# Side chain by side chain: a nanobody against a RidA family protein

The target is a RidA family protein from Pseudomonadota: MANVIRKHLHENLEKTVGFCQILRKGDWLFLAGVSTIRPDLTVGMPGDFAAQTEEVYRTISLILEAEGMTLSNIVDELILTTDINALMTVGLDTRKKIFGKHPFPPATGLEVQRLAVPGMMIEVKITALK

The starting nanobody, numbered sequentially along its chain: QVQLQESGGGLVQAGGSLRLSCAASGGSLSYYDIAWFRQAPGKAREFAAGIEAIGGSTDYEDSVKGRFTISRDNAKNTMYLQMNSLKPEDTAVYYCAAFFSPYSGDIRDPKSLDYWGKGTQVTVSS

Predicted starting complex, target first:
Amino acid sequence: MANVIRKHLHENLEKTVGFCQILRKGDWLFLAGVSTIRPDLTVGMPGDFAAQTEEVYRTISLILEAEGMTLSNIVDELILTTDINALMTVGLDTRKKIFGKHPFPPATGLEVQRLAVPGMMIEVKITALK
Amino acid sequence: QVQLQESGGGLVQAGGSLRLSCAASGGSLSYYDIAWFRQAPGKAREFAAGIEAIGGSTDYEDSVKGRFTISRDNAKNTMYLQMNSLKPEDTAVYYCAAFFSPYSGDIRDPKSLDYWGKGTQVTVSS
């Protein structure tokens, strides 16, 4: 049976906060929510929804590539935002450009009161299958 | 969080070769754009070679193109710079550097590089 393999983007941050960014079991890949959080618990591009969205999906793409996968391997996507209007305009345009020819996954987008760190506007959680 | 350490520098005669290594700890180089920079005495640090995390595209400063080859071995968490046909003008301290690939940055711009090694001296004698 396939072992569970845990990997980290920012190991000290993940240990301090108490989560694992990347979990691989066999053909399955589970990500903790991806955001523009920095190792020092600050937020990259605070208040800039488009820039945060671009970095989030670049991060997801990078993790997928490192696991031998592409955006086509995403089987579930949860998009959490503090600004649903920005998601439904700028966010959708940005996401469409990033996905390109890849099919869109089953996705849920919703607005939340706050994300973990002030200035964080979008967090995306995906599950992938190879 | 990633820590970088260079090795492989030294004294070599013109026309010779060296292979520099950059070993990483505290994080996986597979998530980073990585570059070699060099600094000759009295000059600014300048880009020599870079390799992107996604797609593995390489880029070289014009004066080293065809002579230097950058590569990475993600299993060993190590980047390499193979330097052939060395010239006295290549004498410099060579630094490996990295930034997290999803950040918006320019691998040729030292201000974009978040993590730096301490450097290794390369001296090319006539």

All structures and binding effects here are computational predictions, with no experimental measurements behind them.

## 1. What do two polar swaps and an arginine do?

With S30N, S101T and Y103R, the candidate ranks worse than the starting sequence. The binder's Y103 in CDR3 rests against the target's R38 and E55, while both serines only graze target L62. The model cannot place the variant with confidence, so the responsible substitution is unclear.

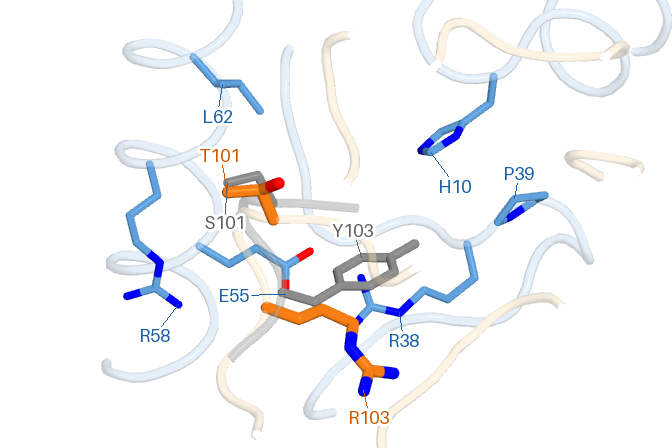
Y103R and S101T near target R38, E55 and L62, with old side chains in gray, new ones in orange and target residues in blue. The close-ups each come from a single predicted structure, whose polar contacts are dashed; the text goes by what most predictions agree on, which may be fewer bonds.

## 2. What if CDR3 becomes more hydrophobic?

P102L and Y103F have a strongly negative predicted effect. The binder's P102 sits against R58, T59 and L62 on a target helix, and its backbone hydrogen-bonds to R58. Proline's ring may hold the loop in shape for these contacts, though Y103 loses its hydroxyl in the same candidate.

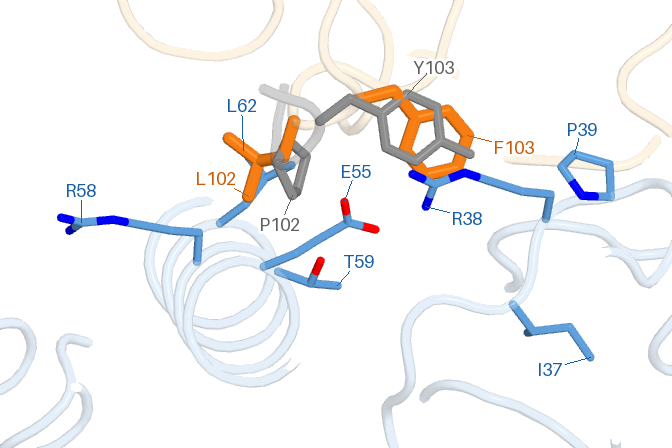
P102L and Y103F with target R38, E55, R58, T59 and L62.

## 3. How do new charges and a leucine fare?

E52R, S101L and S112D rank far worse. Binder E52 and S112 have no lasting contact with the target, and S101 only brushes its L62. Leucine might crowd that spot, but these sparse contacts do not explain the drop.

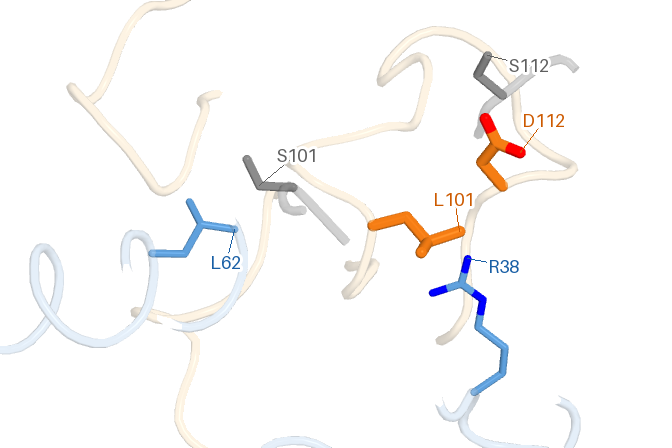
S101L and S112D with target R38 and L62.

## 4. What happens when aromatic rings change places?

The candidate with A53F, F100I and Y115V is much less likely to bind, by the model. In CDR3, F100 lies against the target's L9 and H10, where branched isoleucine may be a poor replacement for a flat ring. The other two positions make only light contacts: A53 with target L62 and E65, and Y115 with target P39.

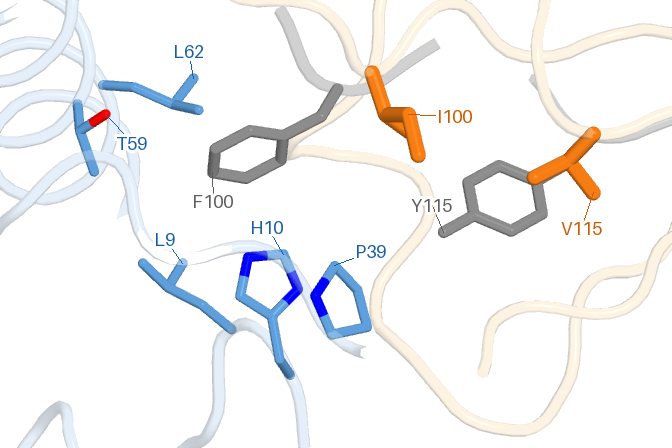
F100I and Y115V overlaid on the earlier pose, near target L9, H10 and P39.

## 5. Can aliphatic side chains stand in for rings?

Y31I with F100L is expected to give a far weaker binder. Y31 in CDR1 covers a hydrophobic patch formed by the target's L9, I22, L62 and I63, and F100 shares L9 with it. Both replacements are hydrophobic, so the loss of a dependable pose suggests that size and shape also matter.

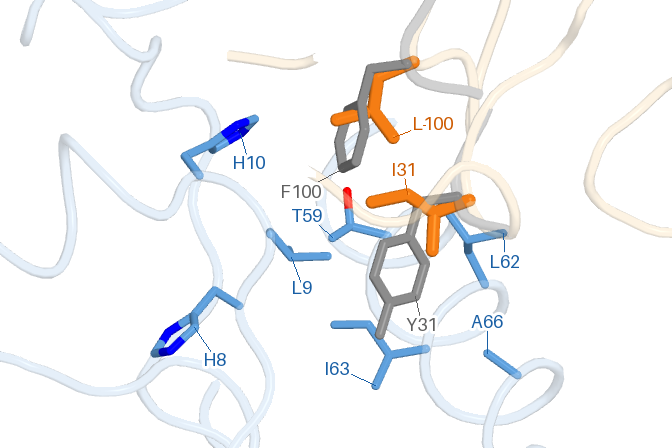
Y31I and F100L overlaid on the earlier pose, near target L9, H10, L62 and I63.

## 6. What do larger residues do later in CDR3?

S104R, S112N and L113Y rank better, and this candidate becomes the parent sequence. Where S104 only skims the target's R58, R104 lies against it. Arginines can stack despite their like charges, which may help here. Binder positions 112 and 113 stay off the target, and the hydrogen bond from the binder's G55 backbone to target E65 disappears. No substitution can be credited alone.

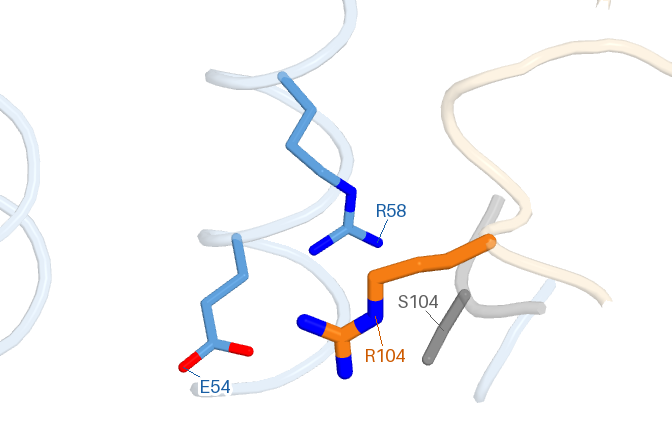
S104R beside target E54 and R58.

## 7. How does a more polar binding face perform?

For G27R, Y31Q and P102E, the predicted effect is sharply negative relative to the new parent sequence. Binder G27 has no regular target contact, but the other substitutions put polar groups where Y31 and P102 flank target L62. That plausibly costs hydrophobic packing, even though glutamate could in principle pair with target R58.

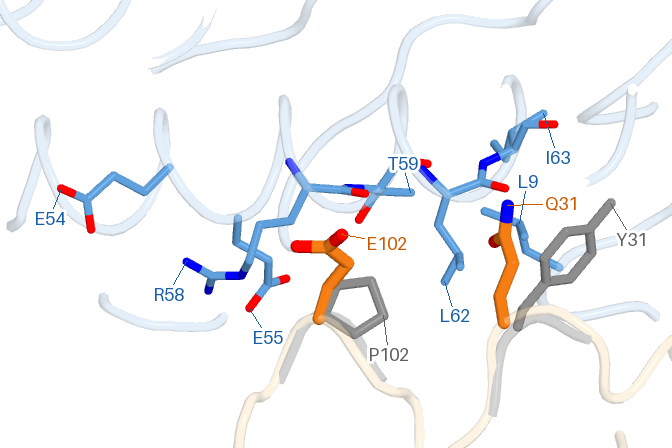
Y31Q and P102E overlaid on the earlier pose, near target L9, R58, L62 and I63.

## 8. What about proline and valine in CDR3?

F100P and Y103V rank far below the parent sequence. There, F100 reaches the target's L9, H10 and T59, while Y103 meets its R38 and E55. Both replacements are shorter, and proline also restricts the backbone, so lost reach or a reshaped loop could be responsible.

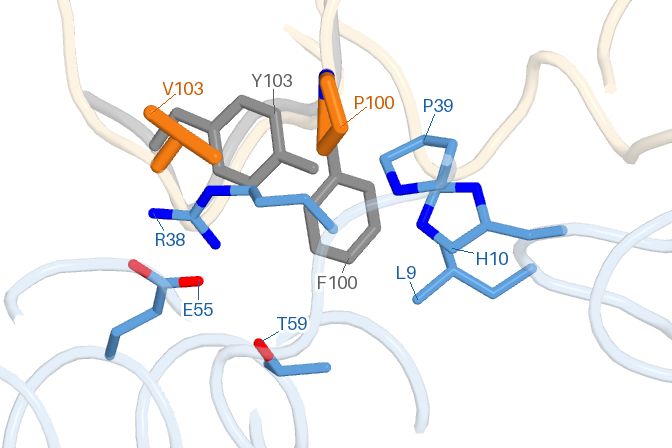
F100P and Y103V with target L9, H10, R38, E55 and T59.

## 9. What follows from a histidine and a serine?

S28H and F100S make binding much less likely, by the model. Binder S28 has no steady partner on the target, which makes F100S the likelier cause. A small polar serine cannot cover target L9, H10 and T59 as the ring does.

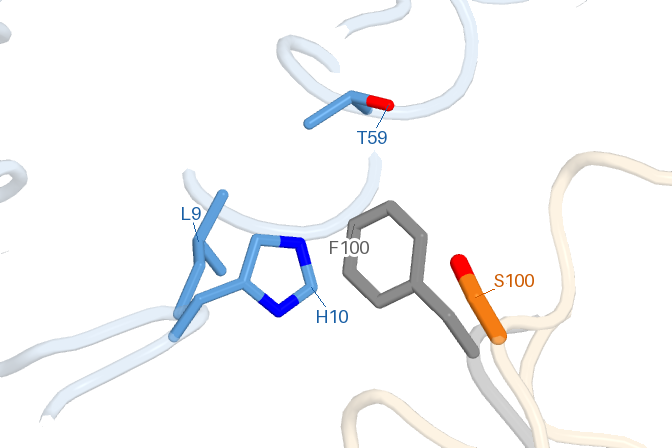
F100S overlaid on the earlier pose, near target L9, H10 and T59.

## 10. What if a glycine and a proline are replaced together?

A much weaker binder is expected from G55Y and P102L. G55 in CDR2 is by now only in glancing contact with target E65. As in candidate 2, P102L accompanies the loss of a reliable pose, this time with Y103 intact. That points toward the proline, although bulk at binder position 55 may contribute.

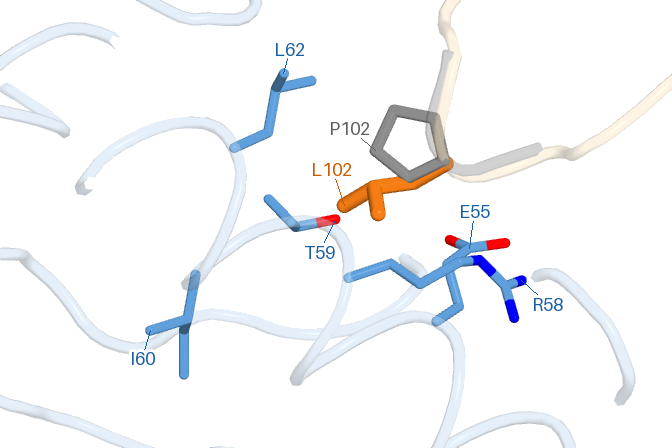
P102L overlaid on the earlier pose, near target R58, T59 and L62.

## 11. How does CDR1 respond to three substitutions?

G27D, Y31F and Y32N rank worse. F31 keeps all four of the tyrosine's target partners and adds A66, so the ring appears sufficient for this packing. The binder's I54 also gains contact with target E65 and A66. However, D27 brings a negative charge near target E11, and N32 loses the light touch of Y32 on target L9 and H10. Either could outweigh the gains.

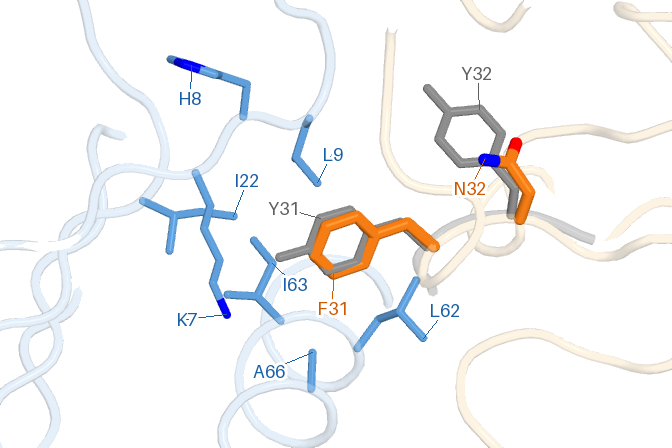
Y31F and Y32N with target L9, I22, L62, I63 and A66.

## 12. What does one substitution in each CDR do?

The predicted effect of Y31T, G55E and S101Y is heavily negative. Threonine is probably too short to span the target's hydrophobic patch. In addition, the binder's new glutamate might repel target E65, and Y101 adds bulk where serine just reaches target L62. Without a trustworthy pose, these remain guesses.

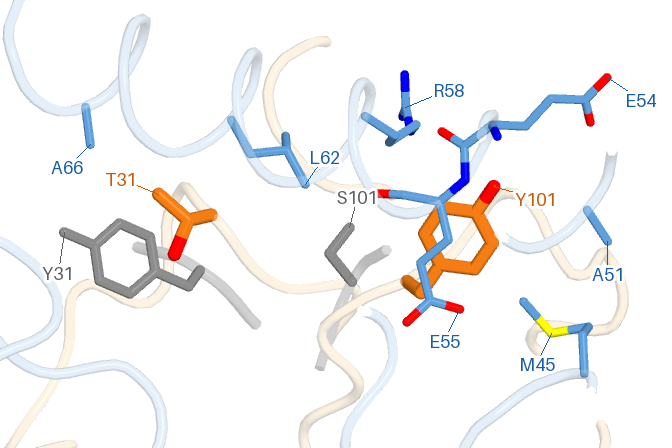
Y31T and S101Y with target E55, R58, L62 and A66.

## 13. How does threonine behave in different company?

G27R, Y31T and Y103F again rank far worse than the parent sequence. Phenylalanine keeps a ring for the spot beside target R38 and E55, whereas threonine removes the one covering target L9, I22, L62 and I63. Y31T is the natural suspect, though all three substitutions have appeared in other low-ranking candidates.

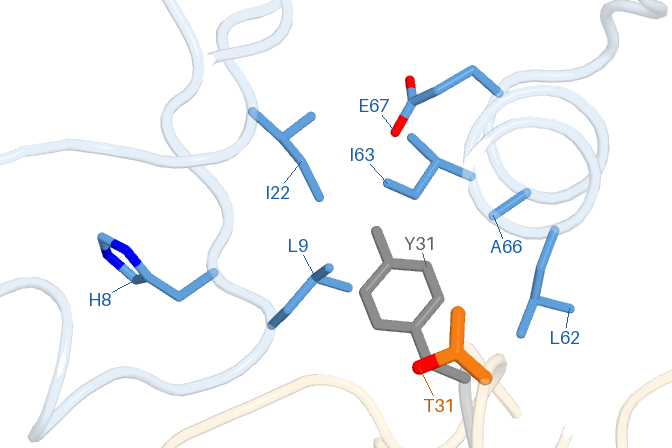
Y31T overlaid on the earlier pose, near target L9, I22, L62 and I63.

## 14. What do a glycine in CDR2 and an arginine in CDR3 do?

I54G and Y103R have a positive predicted effect, and both carry forward into the parent sequence. G54 gives up isoleucine's packing on target L62, but the neighboring A53 now settles against that leucine, perhaps because the loop has more freedom. R103 keeps contact with target R38 and loses E55, so no new salt bridge explains the gain. Y103R, also present in candidate 1, is evidently tolerated in this setting.

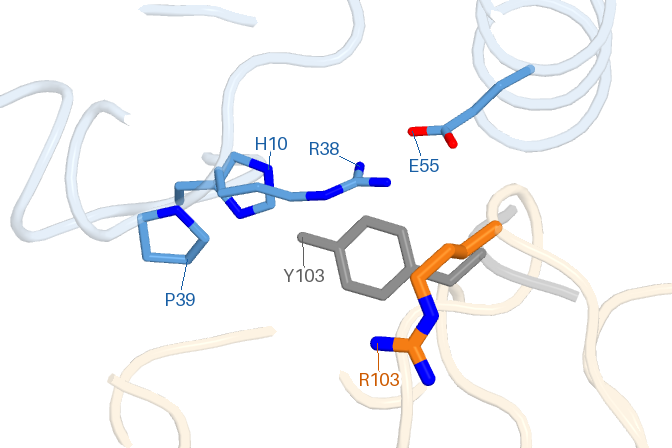
Y103R with target H10, R38, P39 and E55.

## 15. What comes of a methionine and two leucines?

With I34M, G54L and G105L, the candidate is more likely to bind, by the model, and takes over as the parent sequence. L54 lies along the target helix against L62, E65 and A66, where glycine offered almost no surface. Binder positions 34 and 105 make no sustained target contact before or after. The added packing is the visible explanation, but indirect effects from those two remain possible.

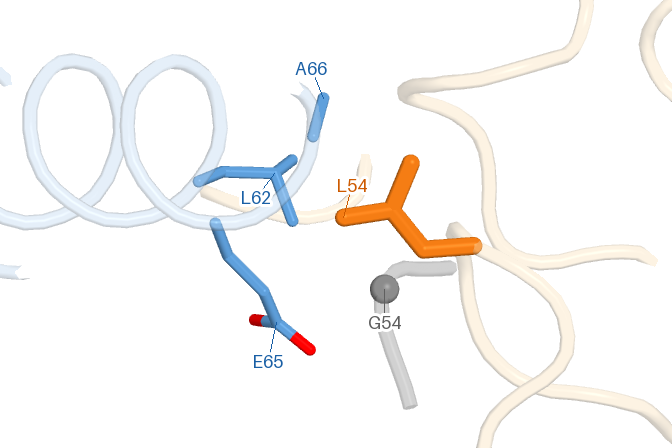
G54L near target L62, E65 and A66, with the old binder overlaid on the new pose.

## 16. What if the CDR3 charges change along with a leucine?

L54I, R103Y and R104D are expected to weaken binding. Y103 regains target E55, and D104 still contacts target R58, so two like-charge pairings are removed without an overall benefit. Meanwhile, I54 no longer reaches target A66, and binder A53 loses its packing on target L62. Fit along the helix may count for more than charge matching here.

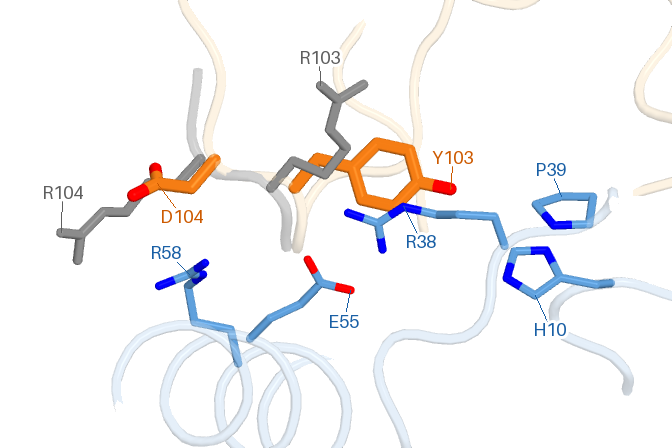
R103Y and R104D with target R38, E55 and R58.

## 17. Can one ring be removed and another added?

Y31G and L54F rank far worse. Glycine leaves no side chain to cover the target's hydrophobic patch, and phenylalanine may not fit where leucine meets target L62, E65 and A66. With the pose uncertain and Y31 gone, F54 cannot be judged separately.

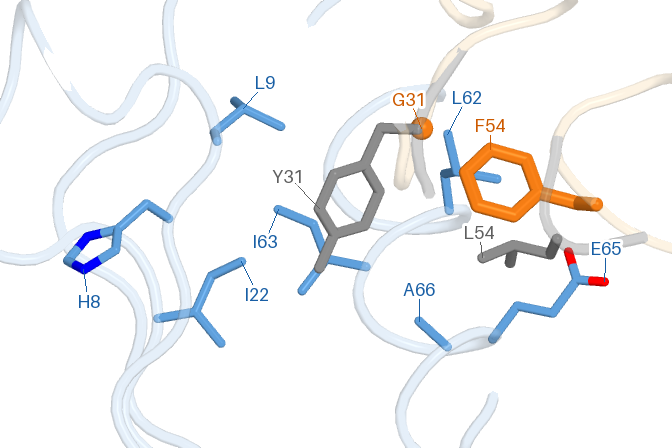
Y31G and L54F overlaid on the earlier pose, near target L9, I22, L62, E65 and A66.

## 18. What do tyrosine in CDR1 and glutamine in CDR3 bring?

G26Y and P102Q carry a large negative predicted effect. Binder G26 only skirts target N12, while P102 is seated on target R58, T59 and L62. Glutamine has the backbone atoms to hydrogen-bond to R58, so the missing ingredient may be proline's rigidity and compact shape, although G26Y could also interfere.

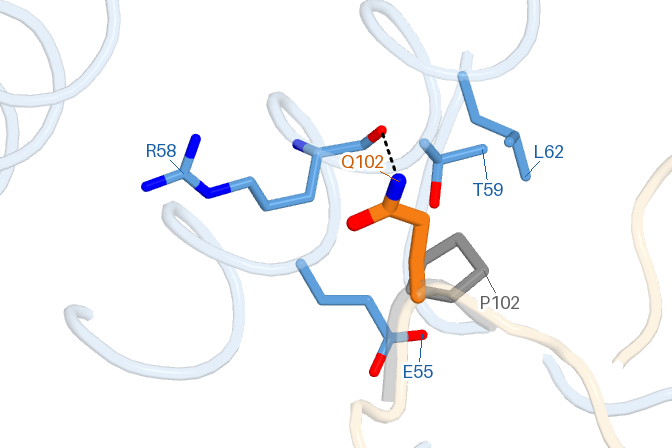
P102Q with target E55, R58, T59 and L62.

## What does this target want from a binder?

Candidate 15 is the best overall. It ranks far better than the start and has a confidently predicted interface, carrying I34M, I54L, Y103R, S104R, G105L, S112N and L113Y.

Its sequence: QVQLQESGGGLVQAGGSLRLSCAASGGSLSYYDMAWFRQAPGKAREFAAGIEALGGSTDYEDSVKGRFTISRDNAKNTMYLQMNSLKPEDTAVYYCAAFFSPRRLDIRDPKNYDYWGKGTQVTVSS

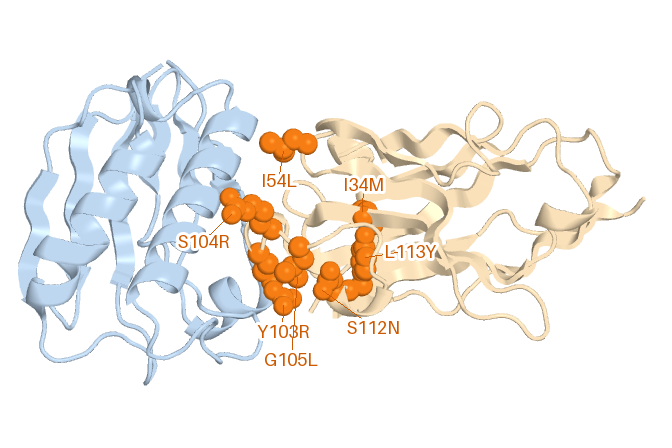
The final complex, with the target in pale blue, the binder in pale orange and side chains that differ from the start as orange spheres.

Because every candidate combines substitutions, the preferences at individual positions are inferences. The predictions favor an aromatic ring at binder position 31, over target L9, I22, L62 and I63, and phenylalanine at 100, against target L9 and H10. They also favor proline at 102, packed on the target helix with its backbone bonded to R58.

Around this core, the best-ranked combination places the binder's small A53 against target L62 and its L54 along target L62, E65 and A66. Arginines at 103 and 104 lie against target R38 and R58 despite the like charges.

The predictions argue against non-aromatic residues at binder position 31, against replacing F100 or P102, and against enlarging S101 or G55, since every candidate that does so loses a well-defined pose. More tentatively, they disfavor an acidic residue at 27, near target E11.